The target is large ribosomal subunit protein uL13: MPTYTPKAGDTTRSWYVIDASDVVLGRLASAAATLLRGKHKPTFTPNVDGGDFVIVINADKIAVSGDKLTKKFAYRHSGYPGGLRKRTIGELLEKHPTRVVENAIIGMLPHNKLGRQIQKKLKVYAGPDHPHAAQQPIPFEIKQVAQ

The starting binder is a nanobody, numbered sequentially along its chain: QVQLQESGGGLVQAGGSLRLSCAASGNTDGILMTGWYRQAPGKERELVASILFDGSTNYADSVKGRFTISRDNAKNTVYLQMNSLKPEDTAVYYCAALVLYDDDDDDDYFGAYQYWGQGTQVTVSS

Co-folded model of the target and the binder:
Amino acid sequence: MPTYTPKAGDTTRSWYVIDASDVVLGRLASAAATLLRGKHKPTFTPNVDGGDFVIVINADKIAVSGDKLTKKFAYRHSGYPGGLRKRTIGELLEKHPTRVVENAIIGMLPHNKLGRQIQKKLKVYAGPDHPHAAQQPIPFEIKQVAQ
Amino acid sequence: QVQLQESGGGLVQAGGSLRLSCAASGNTDGILMTGWYRQAPGKERELVASILFDGSTNYADSVKGRFTISRDNAKNTVYLQMNSLKPEDTAVYYCAALVLYDDDDDDDYFGAYQYWGQGTQVTVSS
């Protein structure tokens, strides 16, 4: 049986940086998950973590449909009677944009040990700066259909 | 808590179509994303299509152009329209919802949890 010999680029993990400014959340999450899983590589194997590191910057500027922000809620459980509270996804995105973006991306990863390993390669930042310059991350442009 | 009920699976000839439904009940207001996953025998579960709370969609390359995910908010139901089916599409299809919730009682941040349906069999014969 012939042994597959990966090309030089296929045997190492790259770092990508994605600017979330004005990017639709679903498109961002899909692209990030693809890079994290390694689906962009010719050596992709679904049960092996061959993917890359992904940095997301400007998560606070992610594009979402405005009409949906006020109709979705997260529930809080306080541990005592009458403590349940609601917050809209819009409120969470204003206060915790990195966590909303993280959860959208993580939700597109395998929900097992492999997926938990993969998600460690995801780094999400609210603003334009990140501490990974030494890794020489490659800018990744997300293709979106123009309005 | 969120409960998911899939329906619409079955046996279909290659080239045919099926529509899967995923009805959600419970605390559905916190659903960030609903997705369809599939698992063929001996393989890991893979994401087929997803729809985020804002309506944006994502598809696996193997189904692009053939499958369409959509949502009816009035019915709390997400659909997967599967056209031009191939024997390779044979799998158990699972609906999953990623739901936002508070991670702890004592602060302002939140977490997410993935809820799964029980699955529906899709078999595509040649």

All structures and outcomes here come from computed predictions, with no affinity measured.

Is the swap F110Y likely to hurt binding? The binder's F110, in CDR3, packs against target L92, H96, R99 and V100, and its backbone hydrogen-bonds to R99. No, predicted binding stays about the same. Y110 keeps only the packing on R99, while binder L32 picks up target I89, so the lost contacts may be dispensable or offset. The starting design remains the incumbent, the best so far, on which the next variant is built.

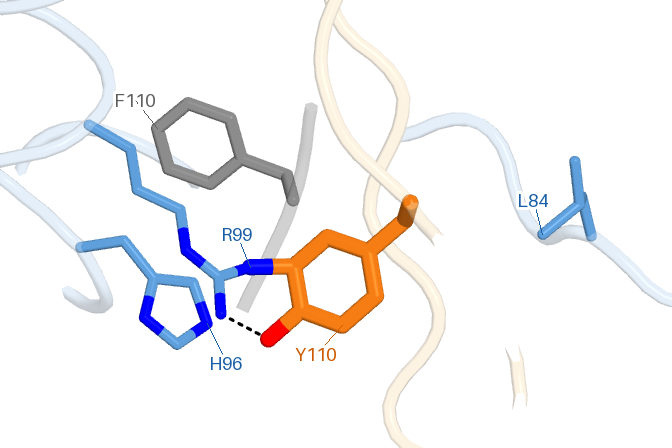
F110Y beside target L84, H96 and R99, with the old binder laid onto the new pose, the old side chain gray, the new one orange and target residues blue. In every panel, a dashed line is a polar contact in that particular model; the description keeps to bonds found in a majority of the models.

Which direction does affinity move with N58G? In CDR2, N58 hydrogen-bonds to target S30 and rests on M108. Predicted affinity moves sharply upward, and this variant becomes the incumbent. Glycine makes no steady contact, but binder D102 and D104 gain salt bridges to target K95 and R87, and binder L32 reaches I89. CDR1 gives up its backbone hydrogen bonds to target F73. Removing the side chain may let the nanobody settle into a better position.

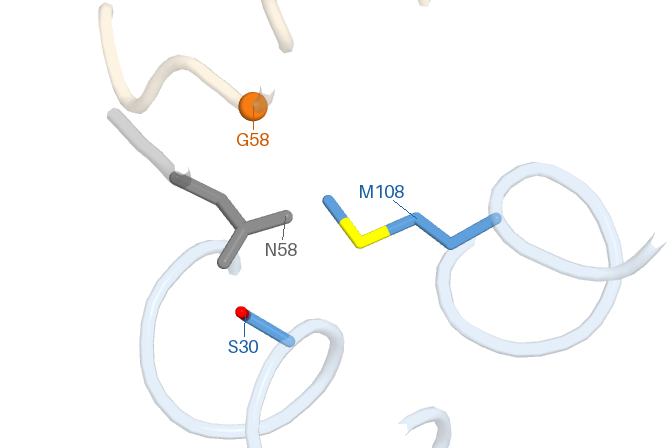
N58G with target S30 and M108.

If only variants that improve binding are worth making, does F53V qualify? The ring of F53, in CDR2, lies against target L25, K68 and I89. It doesn't; predicted binding falls steeply. No reliable bound arrangement emerges. Valine is hydrophobic too, but probably cannot fill the space that a broad, flat ring occupies.

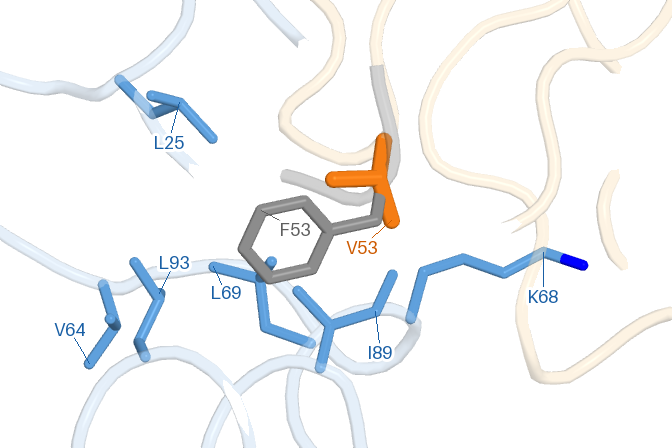
F53V near target L25, V64, K68 and I89.

How do L32M and F110Y together alter the interaction? L32, in CDR1, sits against target I89, N103 and A104, while F110 now touches H96, R99 and V100. The predicted interaction is greatly diminished, and the binder cannot be placed with confidence. Since F110Y was tolerated alone, suspicion falls on methionine fitting less snugly than leucine. That earlier variant lacked N58G, however, so the blame is uncertain.

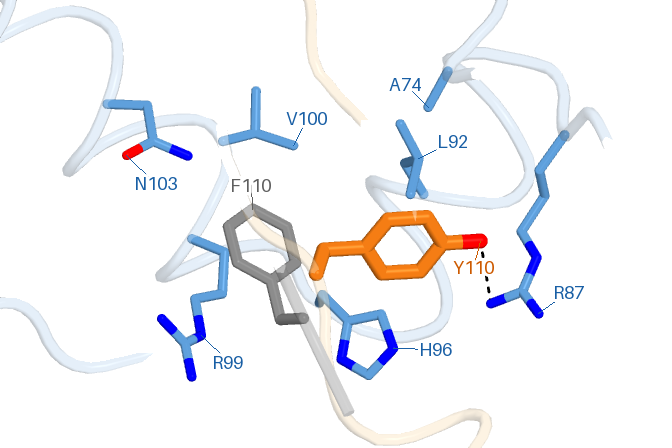
F110Y near target H96, R99 and V100.

Weaker or stronger: the binder with L32F and Y101E? L32 lies on target I89, N103 and A104, and Y101, in CDR3, only grazes L92. Weaker, by prediction. F32 keeps N103 and A104 and trades I89 for L25 and V100, while E101 brushes target A74 and Y75. Binder D61 loses its salt bridge to target K39, and binder L100 leaves I89. The bulkier ring may shift its neighbors, though the new charge could also be responsible.

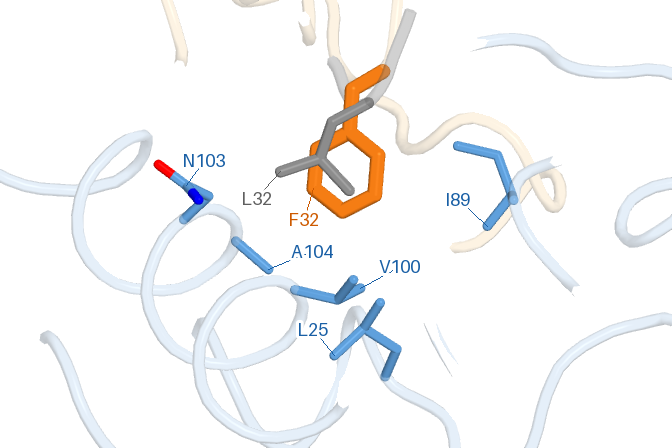
L32F among target L25, I89, V100, N103 and A104.

Are G30N and D102S likely to harm the interaction? G30, in CDR1, skims target R87 and I89. D102, in CDR3, packs against target R87, L92 and H96 and forms salt bridges with R87 and K95. Yes, the pair is predicted to hurt. N30 makes only glancing contacts, and S102 is left with a hydrogen bond to R87. Losing a negative charge beside basic residues is a plausible cause, but neither swap is tested alone.

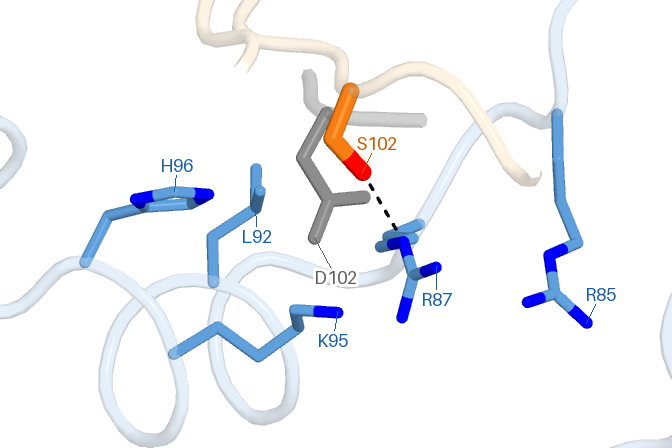
D102S near target R87, L92, K95 and H96.

Where does affinity go with G30E and Q114N? G30 lightly touches target R87 and I89, and Q114, in CDR3, lightly touches H111. Downward, in the model. E30 packs against target K86, and N114 has no steady partner. Binder L100, D107 and F110 lose packing on target I89, K95 and V100, respectively. Both variants that replace G30 fare worse, which hints that glycine suits this loop, although each carries a second swap.

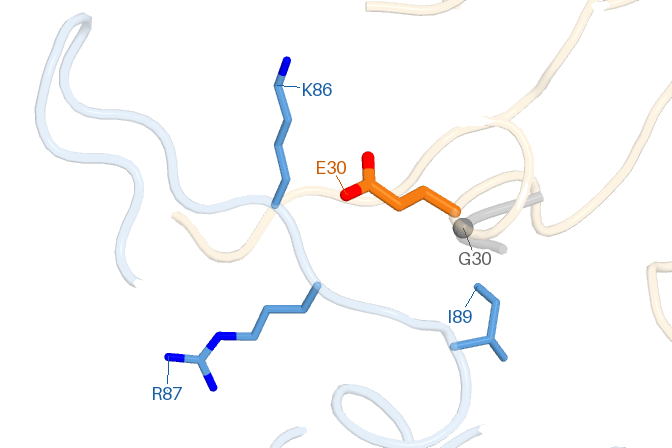
G30E beside target K86, R87 and I89.

On a budget reserved for better binders, does the variant with S56Y and Y109H qualify? S56, in CDR2, rests on target G26, and Y109, in CDR3, just reaches H96. It qualifies; predicted binding goes up, and both swaps enter the incumbent. Y56 spreads across target G26, R27 and S30, whereas H109 makes no steady contact. A ring covering more of this helix is the likelier explanation, but the two contributions cannot be separated.

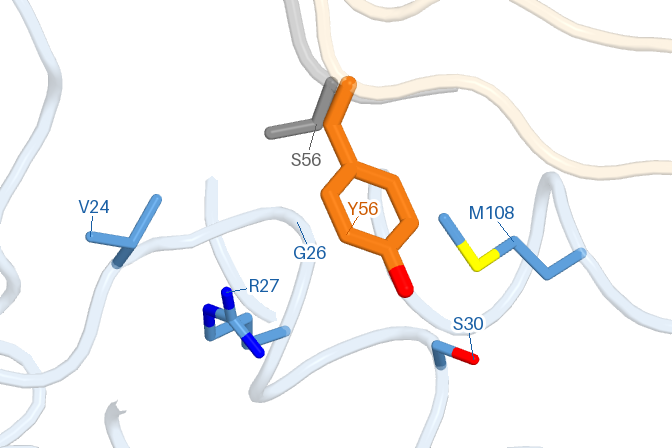
S56Y against target G26, R27 and S30.

What do L32E and A112H do to the interaction? L32 still packs on target I89, N103 and A104, and A112, in CDR3, grazes N103. They diminish it severely in the prediction, leaving no dependable pose. Burying a carboxylate in a largely nonpolar patch would be costly, and histidine might crowd the space near target N103. Either or both could account for the result.

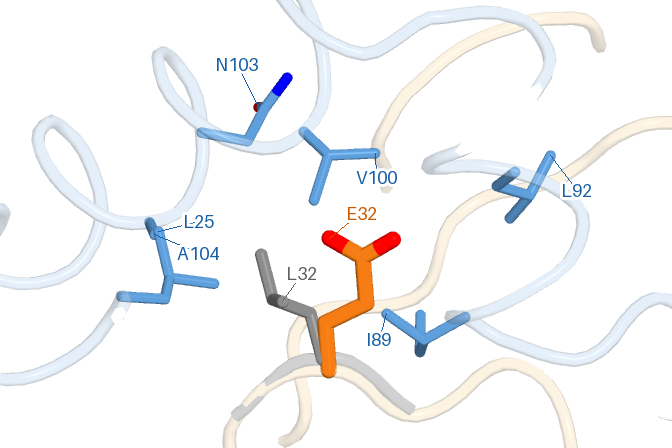
L32E near target I89, N103 and A104, with the variant laid onto the earlier design's pose.

Weaker or stronger with D29E and D107N? D29, in CDR1, loosely borders target K72 and the stretch from K86 to I89. D107, in CDR3, forms a salt bridge with target K95 and packs on H96. Neither; predicted binding holds about level. E29 hydrogen-bonds to target Y75 and packs on T88, while N107 barely reaches K95 and H96. The new contacts might offset the lost bridge, or neither change may matter much.

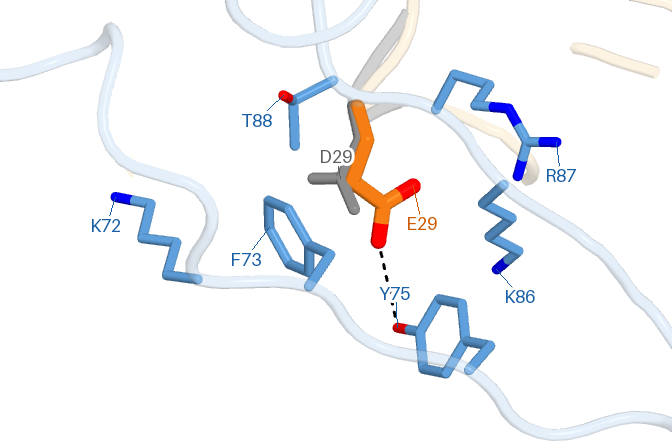
D29E near target K72, Y75, K86 and T88.

Would D107T alone be likely to hurt? The incumbent still has D107, paired with target K95 and resting on H96. No, the predicted interaction stays much the same. T107 has no steady contact, though neighboring binder D108 takes up packing on H96. With two uncharged replacements now tolerated, this salt bridge looks dispensable, perhaps because water competes for it.

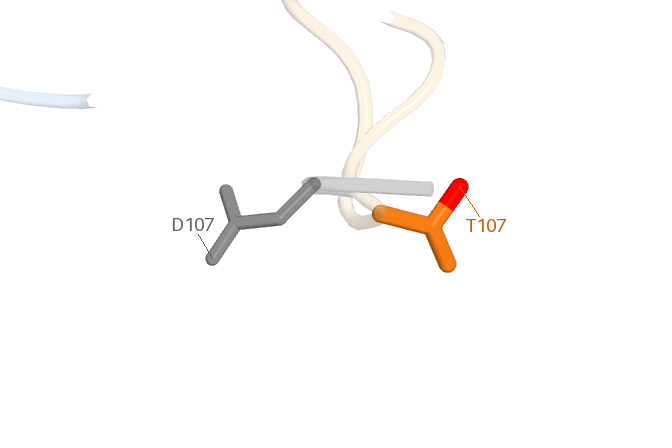
D107T, with the old binder laid onto the new pose and no target residue close enough to be drawn.

Which way does F53I move affinity? In the current incumbent, F53 packs against target V64 and I89. Steeply downward, according to the prediction. I53 keeps I89 and touches L69 in place of V64, and binder D104 loses its packing on target R85. These modest changes do not explain so large a drop. As with valine, a branched side chain seems a poor substitute for the ring.

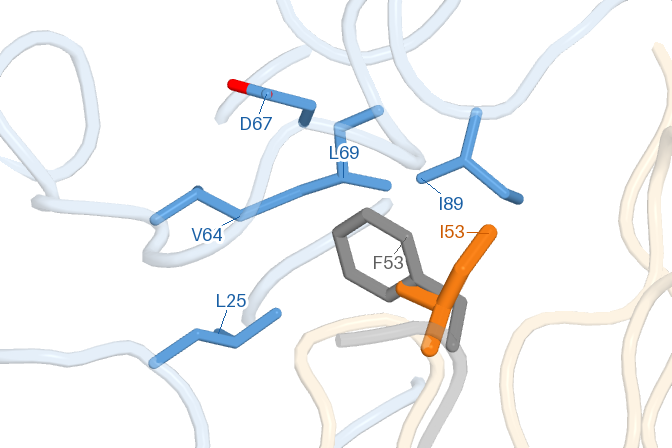
F53I among target V64, L69 and I89.

Does L98Y earn a place if only gains in binding count? L98, in CDR3, packs against target N103. It doesn't; predicted binding goes down. Y98 adds a hydrogen bond to N103 and packing on target G107, but binder M33 loses target A104. The larger ring may disturb the close fit along this helix, so extra contacts need not mean a better interface.

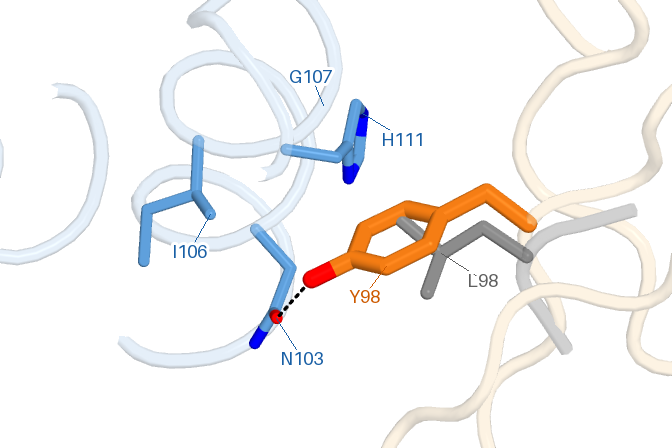
L98Y beside target N103 and G107.

How does D104E change the interaction? D104, in CDR3, packs on target R85 and forms salt bridges with R85 and R87. It leaves the predicted interaction essentially unaltered. E104 retains the packing and bridge with R85, and now meets R87 through a backbone hydrogen bond. The long, flexible arginines can probably accommodate either length of acid.

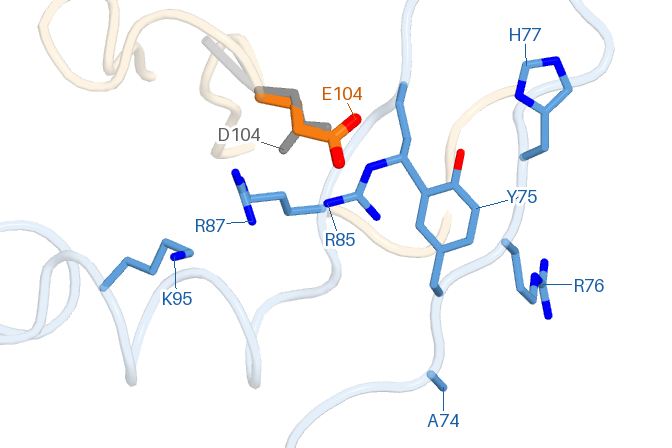
D104E near target R85 and R87.

Is the binder weaker or stronger with F53L and D107E? F53 contacts target V64 and I89, and D107 contacts K95 and H96. Far weaker, as modelled, with no trustworthy placement on the target. D107E preserves the charge at a position that has tolerated other swaps, while every replacement of F53 has fared badly. Loss of the ring is the probable cause, although this variant does not isolate it.

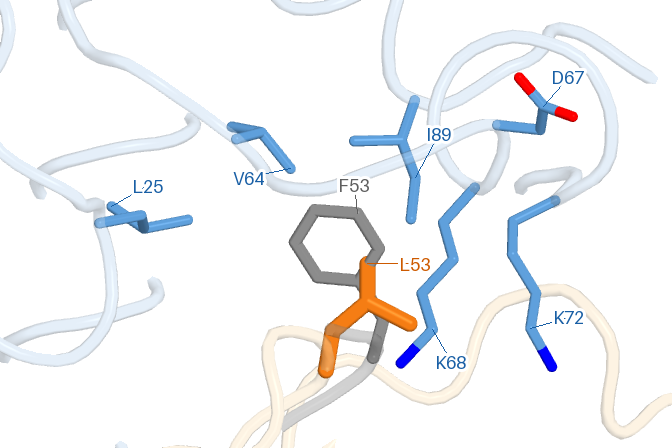
F53L near target L25, V64 and I89.

Should D104N with D105F be expected to hurt? D104 bridges target R85 and R87, while its CDR3 neighbor D105 has no steady partner. No, predicted binding is about unchanged. N104 loses its contacts, but F105 lies against target R87, E91 and K95, and binder F53 gains target A74. Packing on the nonpolar stems of those charged side chains may compensate, or the bridges may contribute little.

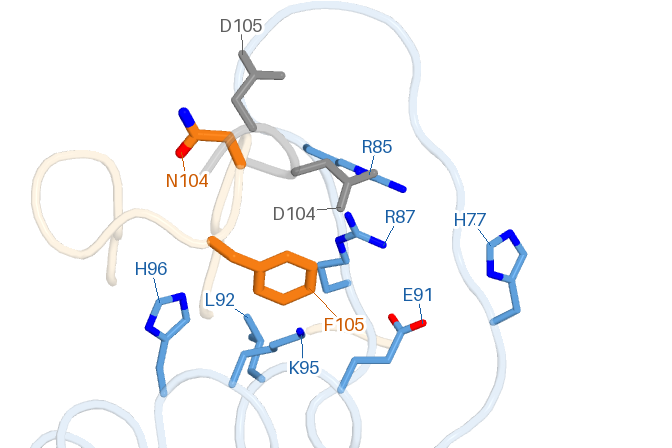
D104N and D105F near target R85, R87, E91 and K95.

In which direction does Y56F shift affinity? Y56 covers target G26, R27 and S30. Nowhere; predicted affinity stays roughly put. F56 keeps G26 and R27 but lets go of S30. The hydroxyl appears unnecessary, suggesting that whatever this position contributes comes from the ring.

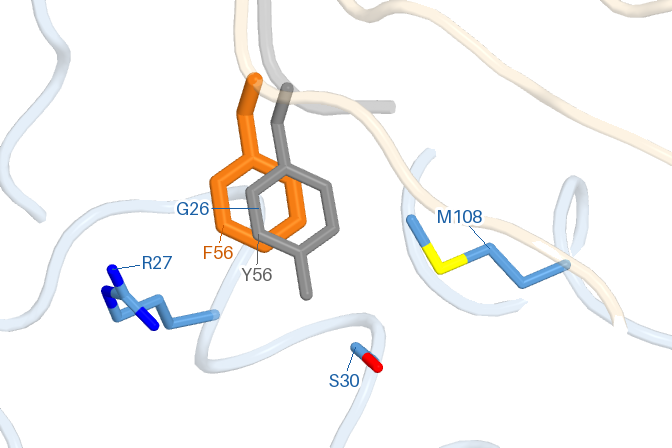
Y56F with target G26, R27 and S30.

With room only for improvements, does M33A qualify? M33, in CDR1, packs against target A104, G107 and M108. It doesn't; predicted binding drops sharply. A33 scarcely touches G107, and the nanobody adopts a different pose. Methionine probably anchors the binder by reaching the helix where alanine and glycine leave room, a gap that a lone methyl group cannot fill.

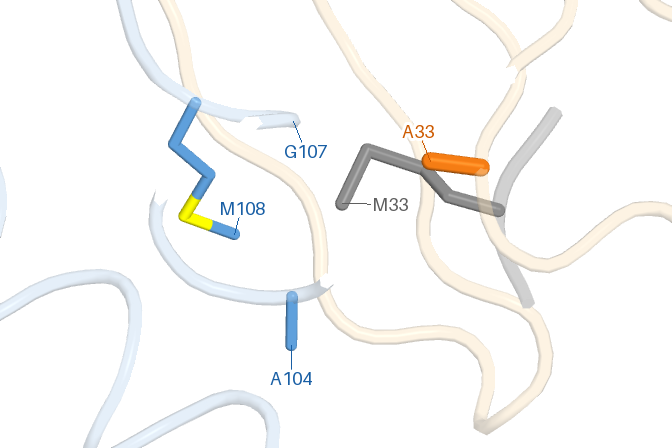
M33A beside target A104, G107 and M108.

The best design overall carries N58G, S56Y and Y109H. It has a confidently modelled interface and is predicted to bind far better than the start.

Its sequence is: QVQLQESGGGLVQAGGSLRLSCAASGNTDGILMTGWYRQAPGKERELVASILFDGYTGYADSVKGRFTISRDNAKNTVYLQMNSLKPEDTAVYYCAALVLYDDDDDDDHFGAYQYWGQGTQVTVSS

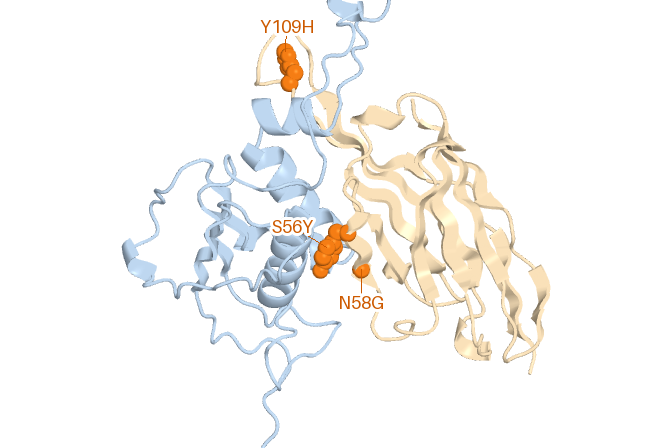
The whole final complex, with the target pale blue, the binder pale orange and side chains that differ from the start shown as orange spheres.

Against uL13, the predictions favor a closely fitted hydrophobic core. They call for phenylalanine at binder position 53, against target V64 and I89, and methionine at 33, against target A104, G107 and M108. Leucine is preferred at binder 98, beside target N103, and probably at 32, although that position changes only in paired swaps. In CDR2, they favor glycine at 58 and, less certainly, an aromatic ring at 56 over target G26 and R27.

The acidic CDR3 complements the target's R85, R87 and K95, but its charges appear unequal in value. Binder D102 seems worth keeping, whereas 104 and 107 accept uncharged residues in the variants tried. The predictions argue against aliphatic replacements at binder 53, truncation at 33 and tyrosine at 98, and more tentatively against bulk or charge at 32 and a side chain at 30.